# Editing a nanobody against an archaeal Trm112 family protein

The site on this Trm112 family protein, from a Nitrososphaerota archaeon, posed a problem of mixed chemistry. A short helix and neighboring loops presented methionine, isoleucine, leucine and proline beside charges of both signs. A binder had to cover the nonpolar surface while accommodating the charged groups at its edge.

Target sequence: MRRSMLDILACPIDKYYPLELFEIDTTEDTTINETVIKEGVLFCTQCSRFYPITEEIPVMLPDELREKEKDIEFLQKWQEKIPNKITKNGNPWHL

Starting nanobody (VHH): EVQLVESGGGLVQPGGSLRLSCAASGSLSSFSIEAWYRQAPGKGRELVAGILNGVIPRYADSVKGRFTISRDNAKNTLYLQMNSLRPEDTAVYYCAFINLGARRRSDFEYWGQGTLVTVSS

A model of the two together, with the target as the first chain:
Amino acid sequence: MRRSMLDILACPIDKYYPLELFEIDTTEDTTINETVIKEGVLFCTQCSRFYPITEEIPVMLPDELREKEKDIEFLQKWQEKIPNKITKNGNPWHL
Amino acid sequence: EVQLVESGGGLVQPGGSLRLSCAASGSLSSFSIEAWYRQAPGKGRELVAGILNGVIPRYADSVKGRFTISRDNAKNTLYLQMNSLRPEDTAVYYCAFINLGARRRSDFEYWGQGTLVTVSS
Repeated sequence: MRRSMLDILACPIDKYYPLELFEIDTTEDTTINETVIKEGVLFCTQCSRFYPITEEIPVMLPDELREKEKDIEFLQKWQEKIPNKITKNGNPWHL
Repeated sequence: EVQLVESGGGLVQPGGSLRLSCAASGSLSSFSIEAWYRQAPGKGRELVAGILNGVIPRYADSVKGRFTISRDNAKNTLYLQMNSLRPEDTAVYYCAFINLGARRRSDFEYWGQGTLVTVSS
């Protein structure tokens, strides 16, 4: 996900803007001089939903299209870099 | 798969106006971002304006009140109306389509080749 996309994104559930971004692993696109988020978390402060960024793609899906086991594995993998408000209290599920 | 073709760039005097067009071919998801970016010589590419899900327009602070993003659903075309142009608006302008429903990186984002806008006295 390009860092500039944060300026457009809203929560897909409650439409809240802006989202919070927690960068875990980044790379540079030197052709256009922009940071790309390889791994990270988008977070809605209104509904406490989190949306993983994996392999540069944000998982901005409704709850029924989310995969609980993959989301839990993601939180476990990165829990040292993800705030407790997400890992302990995030929606639709947490650790 | 989506292909994007920009048009409407050119040379304009300060205070002038241009309208950029981005014609899209292929199926566009209703869960998407459609955006205009620009890149000035020697600078990074910056977001100018975007529409989330065809409804919610957002603008960079530098263009608020001067630029208007819109789309024509029937023609599958994204527009950028640029008014009160300044020399600092000189850049190559790119349209982008970001498929927020993508499961693969290759389906996530699509870019046009860009159209040059030059604002000079």

Every structure and binding effect described here was predicted by computation, not measured. Numbering is sequential along each chain and follows no antibody scheme. A script chose the edits, all in the binder, and each mutant was compared with the template, the best design up to that point.

## R104D and R105P

In CDR3, R104 only grazed target I57, while R105 lay against target E56 and I57, forming a salt bridge with the glutamate. The mutant's predicted affinity was far lower. P105 kept only the I57 contact, and the binder's framework lost its hydrogen bonds to target S4 and I32. Proline may have distorted the loop, although the accompanying charge reversal could also have contributed.

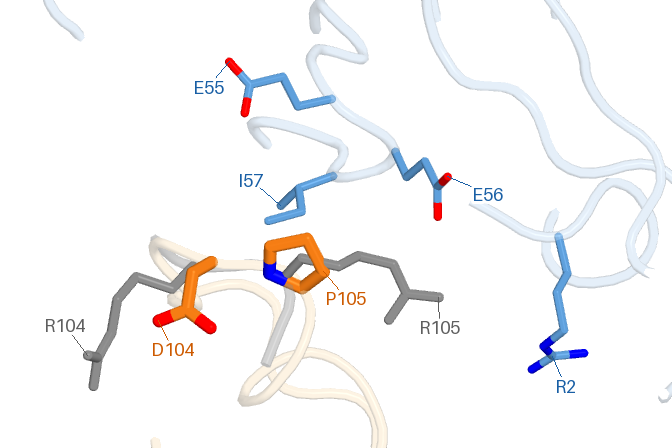
R104D and R105P near target R2, E55, E56 and I57, with old side chains in gray, new ones in orange and target residues in blue. Here and below, any dashes link polar atoms that lie close in one sampled model; only those that persist from model to model count as bonds in the text.

## R58L and R105N

R58 in CDR2 rested on target I8 and Y17, and R105 paired with target E56. Replacing both was strongly disfavored by the calculation. The mutant could not be placed reliably on the target, so there were no contacts from which to explain the loss.

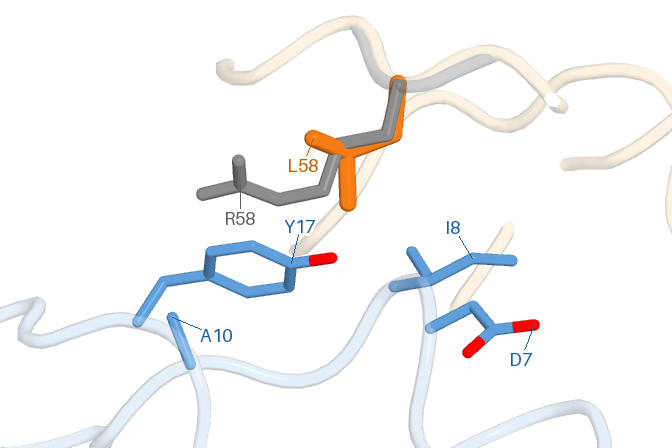
R58L, with the mutant laid onto the template's pose, near target D7, I8, A10 and Y17.

## L52M and I56R

Both edits fell in CDR2, where L52 touched target A10 and I56 had no consistent partner. This mutant outperformed in silico and became the template. M52 spanned target L9, A10 and P12, and binder V55 also met A10, while R56 made no lasting contact. Flexible methionine plausibly followed this nonpolar loop better than branched leucine, but neither edit was tested alone.

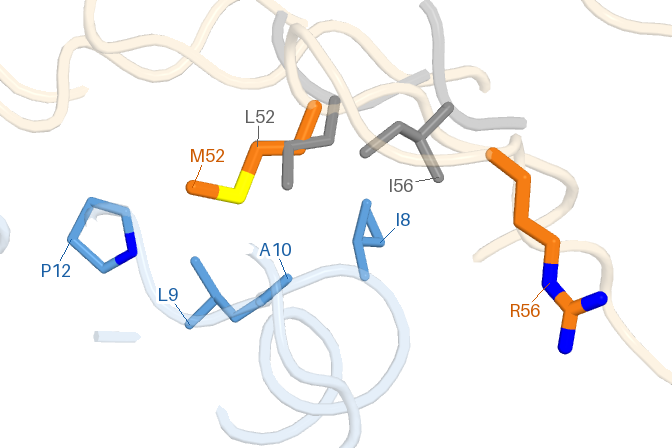
L52M and I56R, shown with target I8, L9, A10 and P12.

## R105P and E109D

These edits changed two CDR3 residues that formed salt bridges, R105 with target E56 and E109 with target R2. The result was a large predicted loss. D109 still paired with R2, but P105 retained only target I57. Proline's backbone constraint was again a suspect, as was aspartate's shorter reach.

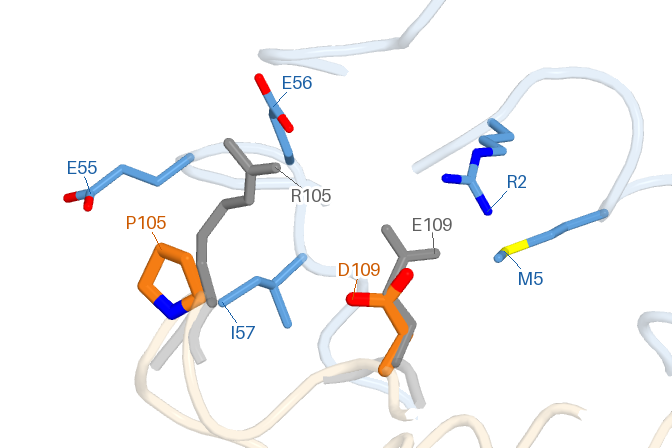
R105P and E109D beside target R2, M5, E55, E56 and I57.

## M52F and E109D

M52 covered target L9, A10 and P12, and E109 balanced the charge of target R2. Predicted affinity fell sharply. F52 reached only P12, and the framework hydrogen bonds to target S4 and I32 disappeared, although D109 kept its salt bridge and touched target M5. A rigid ring or a shorter acid may have shifted the binder's seating.

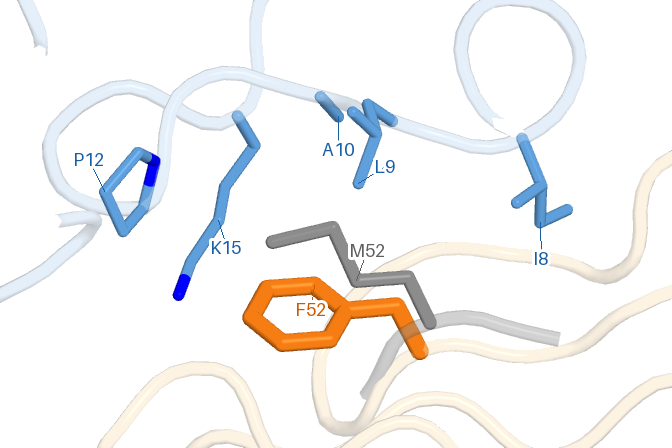
M52F with target I8, L9, A10, P12 and K15.

## R58Y

This single edit replaced the arginine lying across target I8 and Y17. The calculation was essentially indifferent, and the template stayed. Y58 contacted target D7 and I8, while binder R56 took over Y17 and hydrogen-bonded to the I8 backbone. Binder V55 left target A10 and K15, so gains and losses may have cancelled.

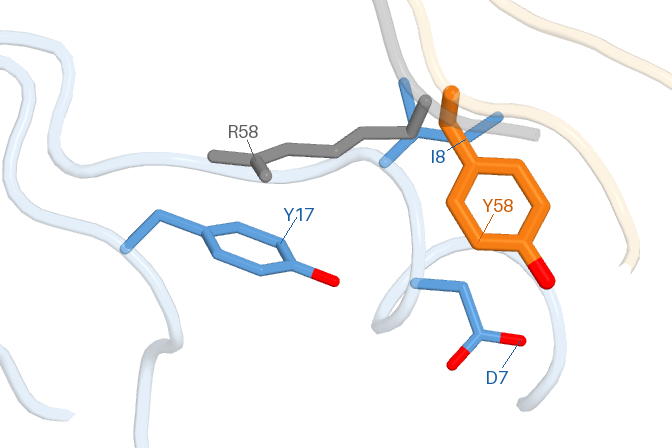
R58Y near target D7, I8 and Y17.

## L100D and G101M

In CDR3, L100 sat against target L9 and M60, and G101 just brushed target L61. The pair was computed to be highly unfavorable. M101 made fuller contact with L61, but both D100 and binder I33 lost L9. A carboxylate among nonpolar groups was probably costly to desolvate, and replacing glycine may have restricted the loop.

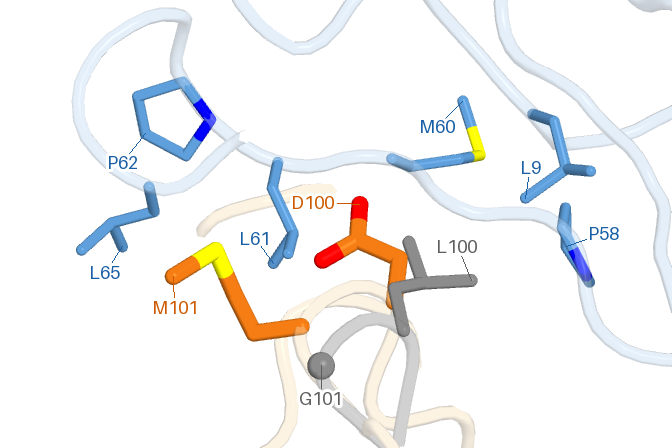
L100D and G101M among target L9, P58, M60, L61, P62 and L65.

## L100Y

The leucine between target L9 and M60 was changed on its own. Predicted affinity was about the same, and the edit was not kept. Y100 touched M60 without L9, which suggested that the position could accept a large neutral residue and that its L9 contact was dispensable.

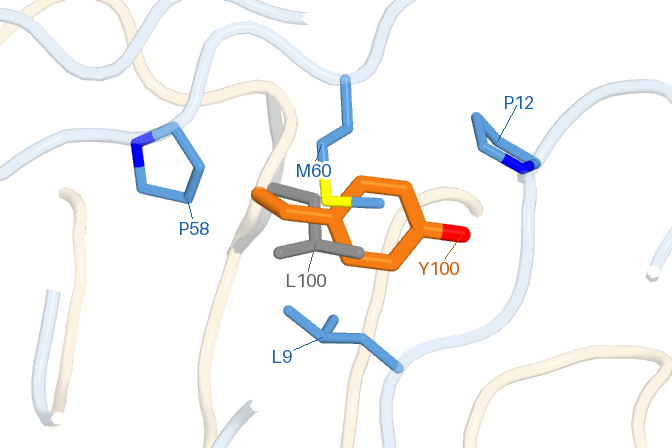
L100Y with target L9, P12, P58 and M60.

## M52F and A102L

M52 lay along target L9, A10 and P12, whereas A102 in CDR3 scarcely reached target I57. The mutant underperformed in silico. F52 kept all those contacts and added target I8, while L102 stayed marginal. Elsewhere, binder L100 lost target L9, and binder R103 approached target R66. Repulsion between these arginines may have outweighed the added contact.

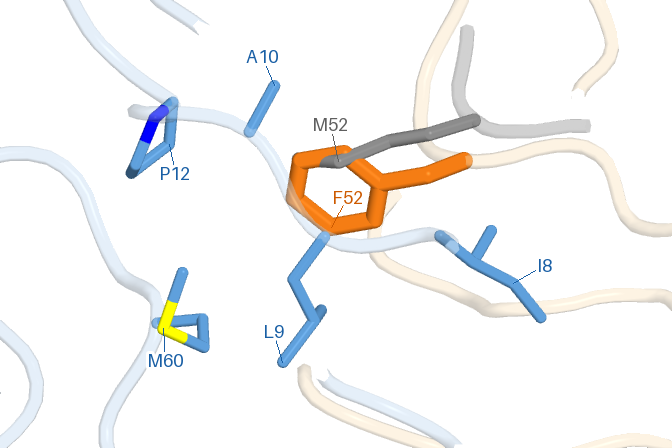
M52F beside target I8, L9, A10, P12 and M60.

## G50V and F108Y

G50 in CDR2 lay just within reach of target I8, and F108 in CDR3 covered target M5, I57 and P58. The calculation strongly disfavored these edits. V50 pressed against I8, Y108 lost I57, and the framework hydrogen bonds to target S4 and I32 broke. Bulk in place of glycine may have displaced the target helix, though the tyrosine's share was unresolved.

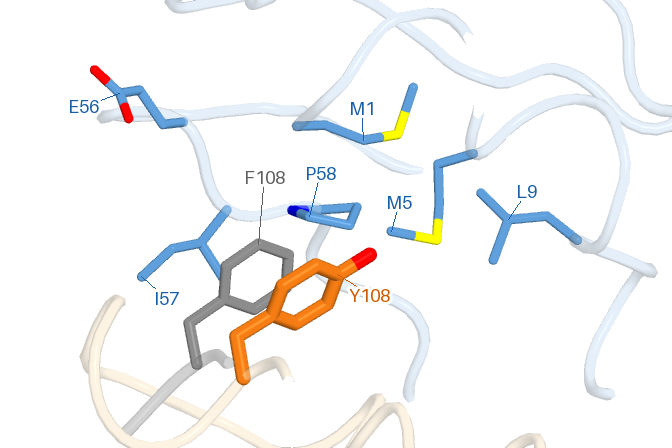
F108Y with target M1, M5, L9, E56, I57 and P58.

## R105K and F108W

R105 touched target E56 and I57, next to the M5, I57 and P58 patch covered by binder F108. Predicted affinity was lower. K105 preserved the E56 salt bridge but left I57, and W108 kept the phenylalanine's partners. The framework bonds to target S4 and I32 were lost, perhaps because the larger ring tilted the binder.

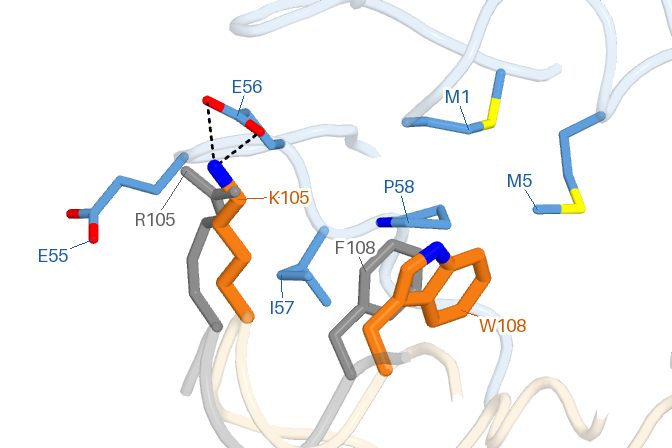
R105K and F108W near target M1, M5, E55, E56, I57 and P58.

## A35I and G50M

A35 in CDR1 and G50 in CDR2 each made only glancing contact with target I8. Enlarging both gave a predicted loss. M50 met I8, I35 found no stable partner, and the framework again lost its bonds to target S4 and I32. As with G50V, the space beside the helix may have been too tight.

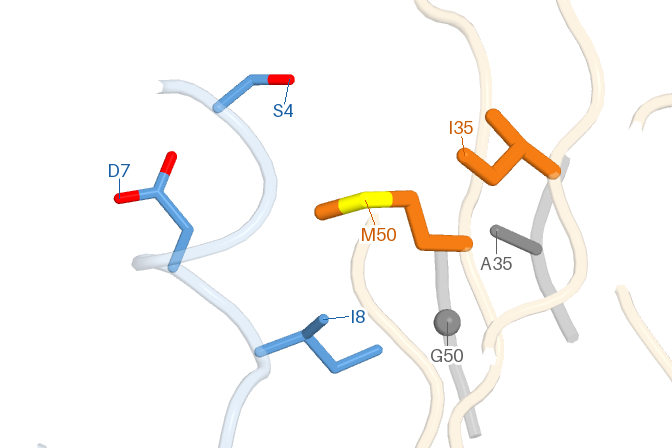
A35I and G50M beside target S4, D7 and I8.

## G101W and E109W

G101 skimmed target L61, and E109 formed the ion pair with target R2. The double tryptophan mutant underperformed badly in silico. W101 rested on L61 and W109 on target R2 and M5, but the salt bridge was gone and binder L100 lost target M60. The new aromatic contacts apparently did not make up for the lost charge pairing or loop freedom.

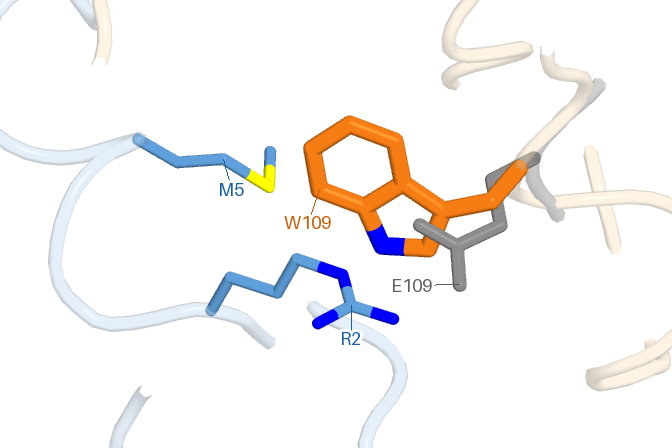
E109W with target R2 and M5.

## N53I and R105L

N53 in CDR2 was at the fringe of target K15, while R105 contacted target I57 and paired with E56. The mutant was computed to be roughly neutral and was not adopted. I53 remained peripheral, and L105 touched both E56 and I57 without a charge. Unless I53 compensated, this salt bridge was not essential, so its removal alone probably did not explain the proline mutants.

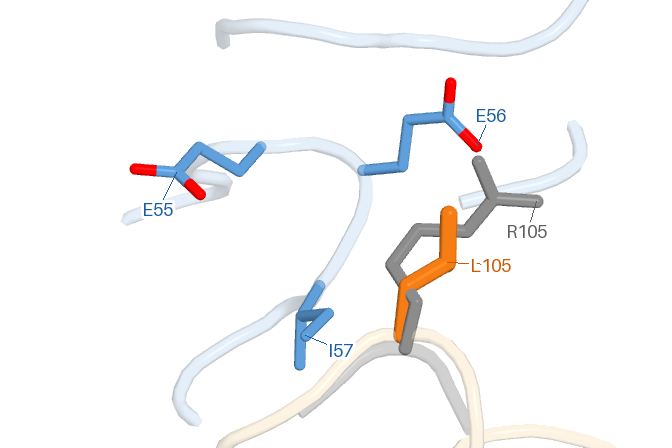
R105L near target E55, E56 and I57.

## R58K

The arginine on target I8 and Y17 was exchanged for the other long basic residue. Predicted affinity hardly moved, and the template was retained. K58 kept only Y17. Together with R58Y, this suggested that the position did not specifically need a guanidinium group.

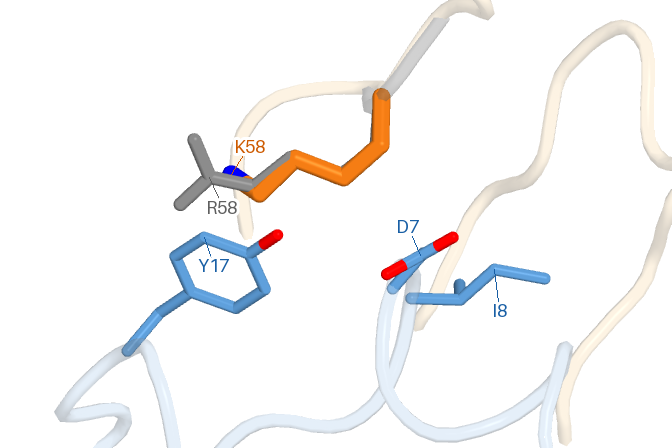
R58K with target D7, I8 and Y17.

## I98F

I98 in CDR3 contacted M5 on the target helix. Phenylalanine was favored by the calculation, and this mutant became the template. F98 had the same partner, so no new contact explained the gain. Its broad ring may have fitted the methionine more closely, consistent with the common association of sulfur with aromatic faces.

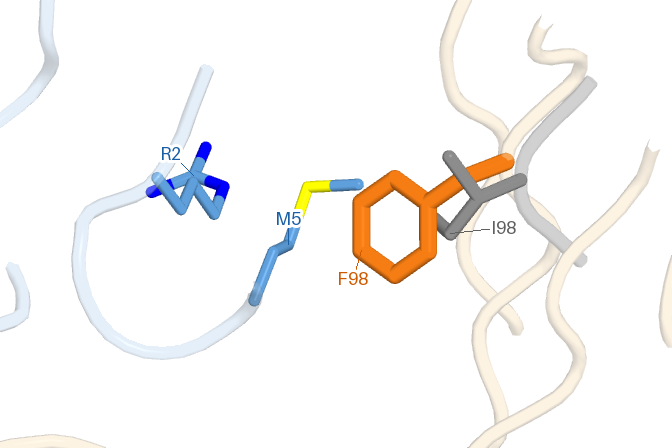
I98F beside target R2 and M5.

## A35T and M52W

A35 lightly touched target I8, and M52 followed target L9, A10 and P12. The combination was computed to be unfavorable. Both new residues kept those partners, but binder I33 lost target I8 and binder Y37 lost its nonpolar contact with target S4. The bulky indole or the branched threonine may have eased the binder away from the helix.

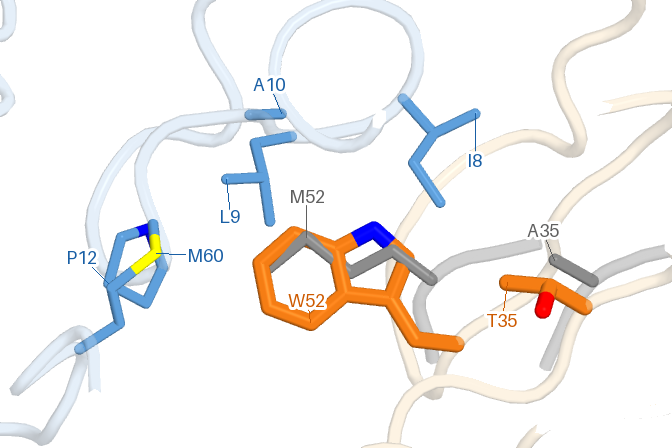
A35T and M52W with target I8, L9, A10, P12 and M60.

## A35S

Here the alanine at the margin of target I8 was changed alone. There was no appreciable change in predicted affinity, and the edit was left behind. S35 stayed marginal, while binder F98 also reached target R2. Serine was probably small enough to leave the fit undisturbed.

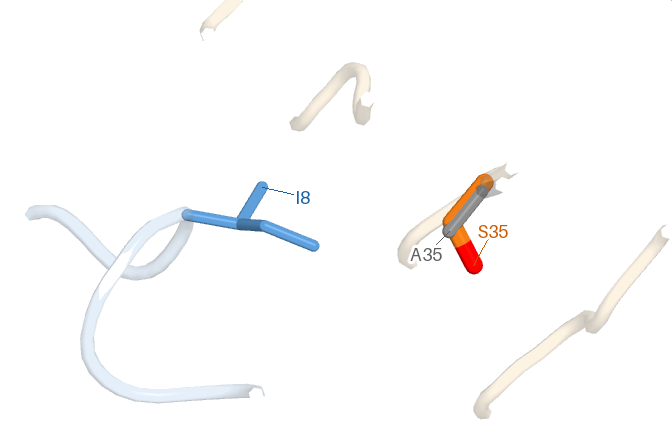
A35S near target I8.

## V55D and F108K

V55 in CDR2 touched target A10 and K15, and F108 covered target M5, I57 and P58. Putting charges at both positions brought a predicted gain, and the mutant became the template. D55 only brushed target I8 and A10, while K108 lay along target I57 and formed a salt bridge with E56. Binder G101 gained a backbone hydrogen bond to target P58, and binder A102 settled against I57. Replacing the ring with a flexible chain may have let CDR3 draw closer, but the two edits were not separated.

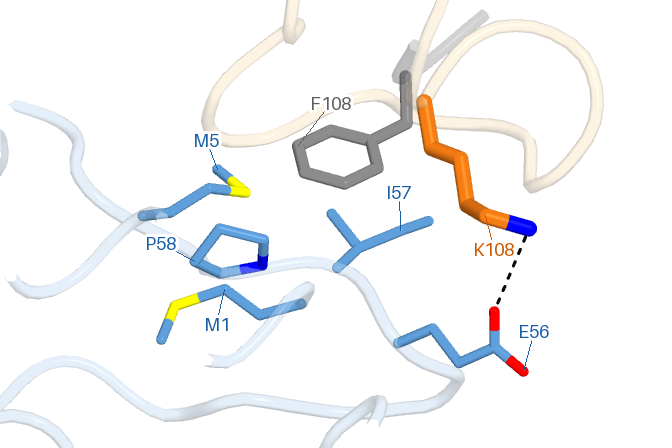
F108K with target M1, M5, E56, I57 and P58.

## The resulting design

The best design overall carried L52M, V55D, I56R, I98F and F108K. Its predicted affinity was far higher than that of the starting nanobody, and its interface was modelled with confidence.

Final sequence: EVQLVESGGGLVQPGGSLRLSCAASGSLSSFSIEAWYRQAPGKGRELVAGIMNGDRPRYADSVKGRFTISRDNAKNTLYLQMNSLRPEDTAVYYCAFFNLGARRRSDKEYWGQGTLVTVSS

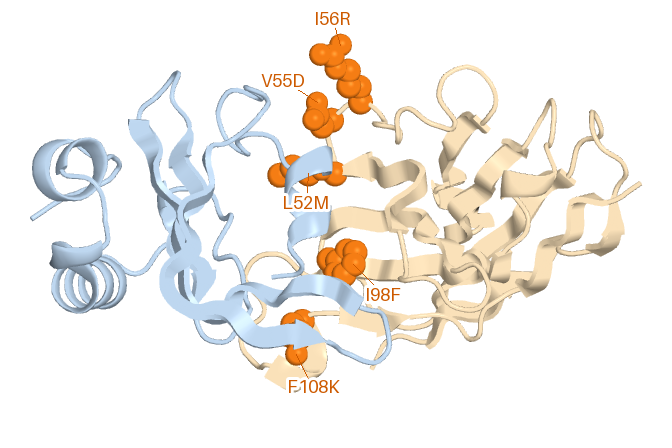
The whole final complex, with the target in pale blue, the binder in pale orange and side chains that differ from the start as orange spheres.

## What the predictions favored for this target

The predictions favored nonpolar coverage of the target helix and adjoining loops. Binder I33 covered target M5, I8 and L9, and an aromatic ring at binder 98 suited M5, the only gain traced to a single edit. Flexible methionine at binder 52 followed target L9, A10 and P12, whereas every mutant with a ring there was disfavored. Binder 100 accepted leucine or tyrosine against target M60, and binder F31 covered target L61, P62 and L65.

At the edges, the preferred design placed opposite charges together: binder E109 at target R2, and binder K108 and R105 at target E56. Position 105 also tolerated leucine in one paired mutant, and position 58 accepted arginine, lysine or tyrosine. The framework supplied hydrogen bonds from Y37 to target S4 and from the R45 backbone to target I32, and these were missing in several disfavored mutants.

The calculations leaned toward small residues at binder 35 and glycine at 50 and 101. They argued against proline at 105, aspartate at 100, larger rings at 108 and replacing E109, although all of these warnings came from paired edits. Added bulk often made a local contact while costing others elsewhere, so a predicted gain seemed to depend on the fit of the whole interface.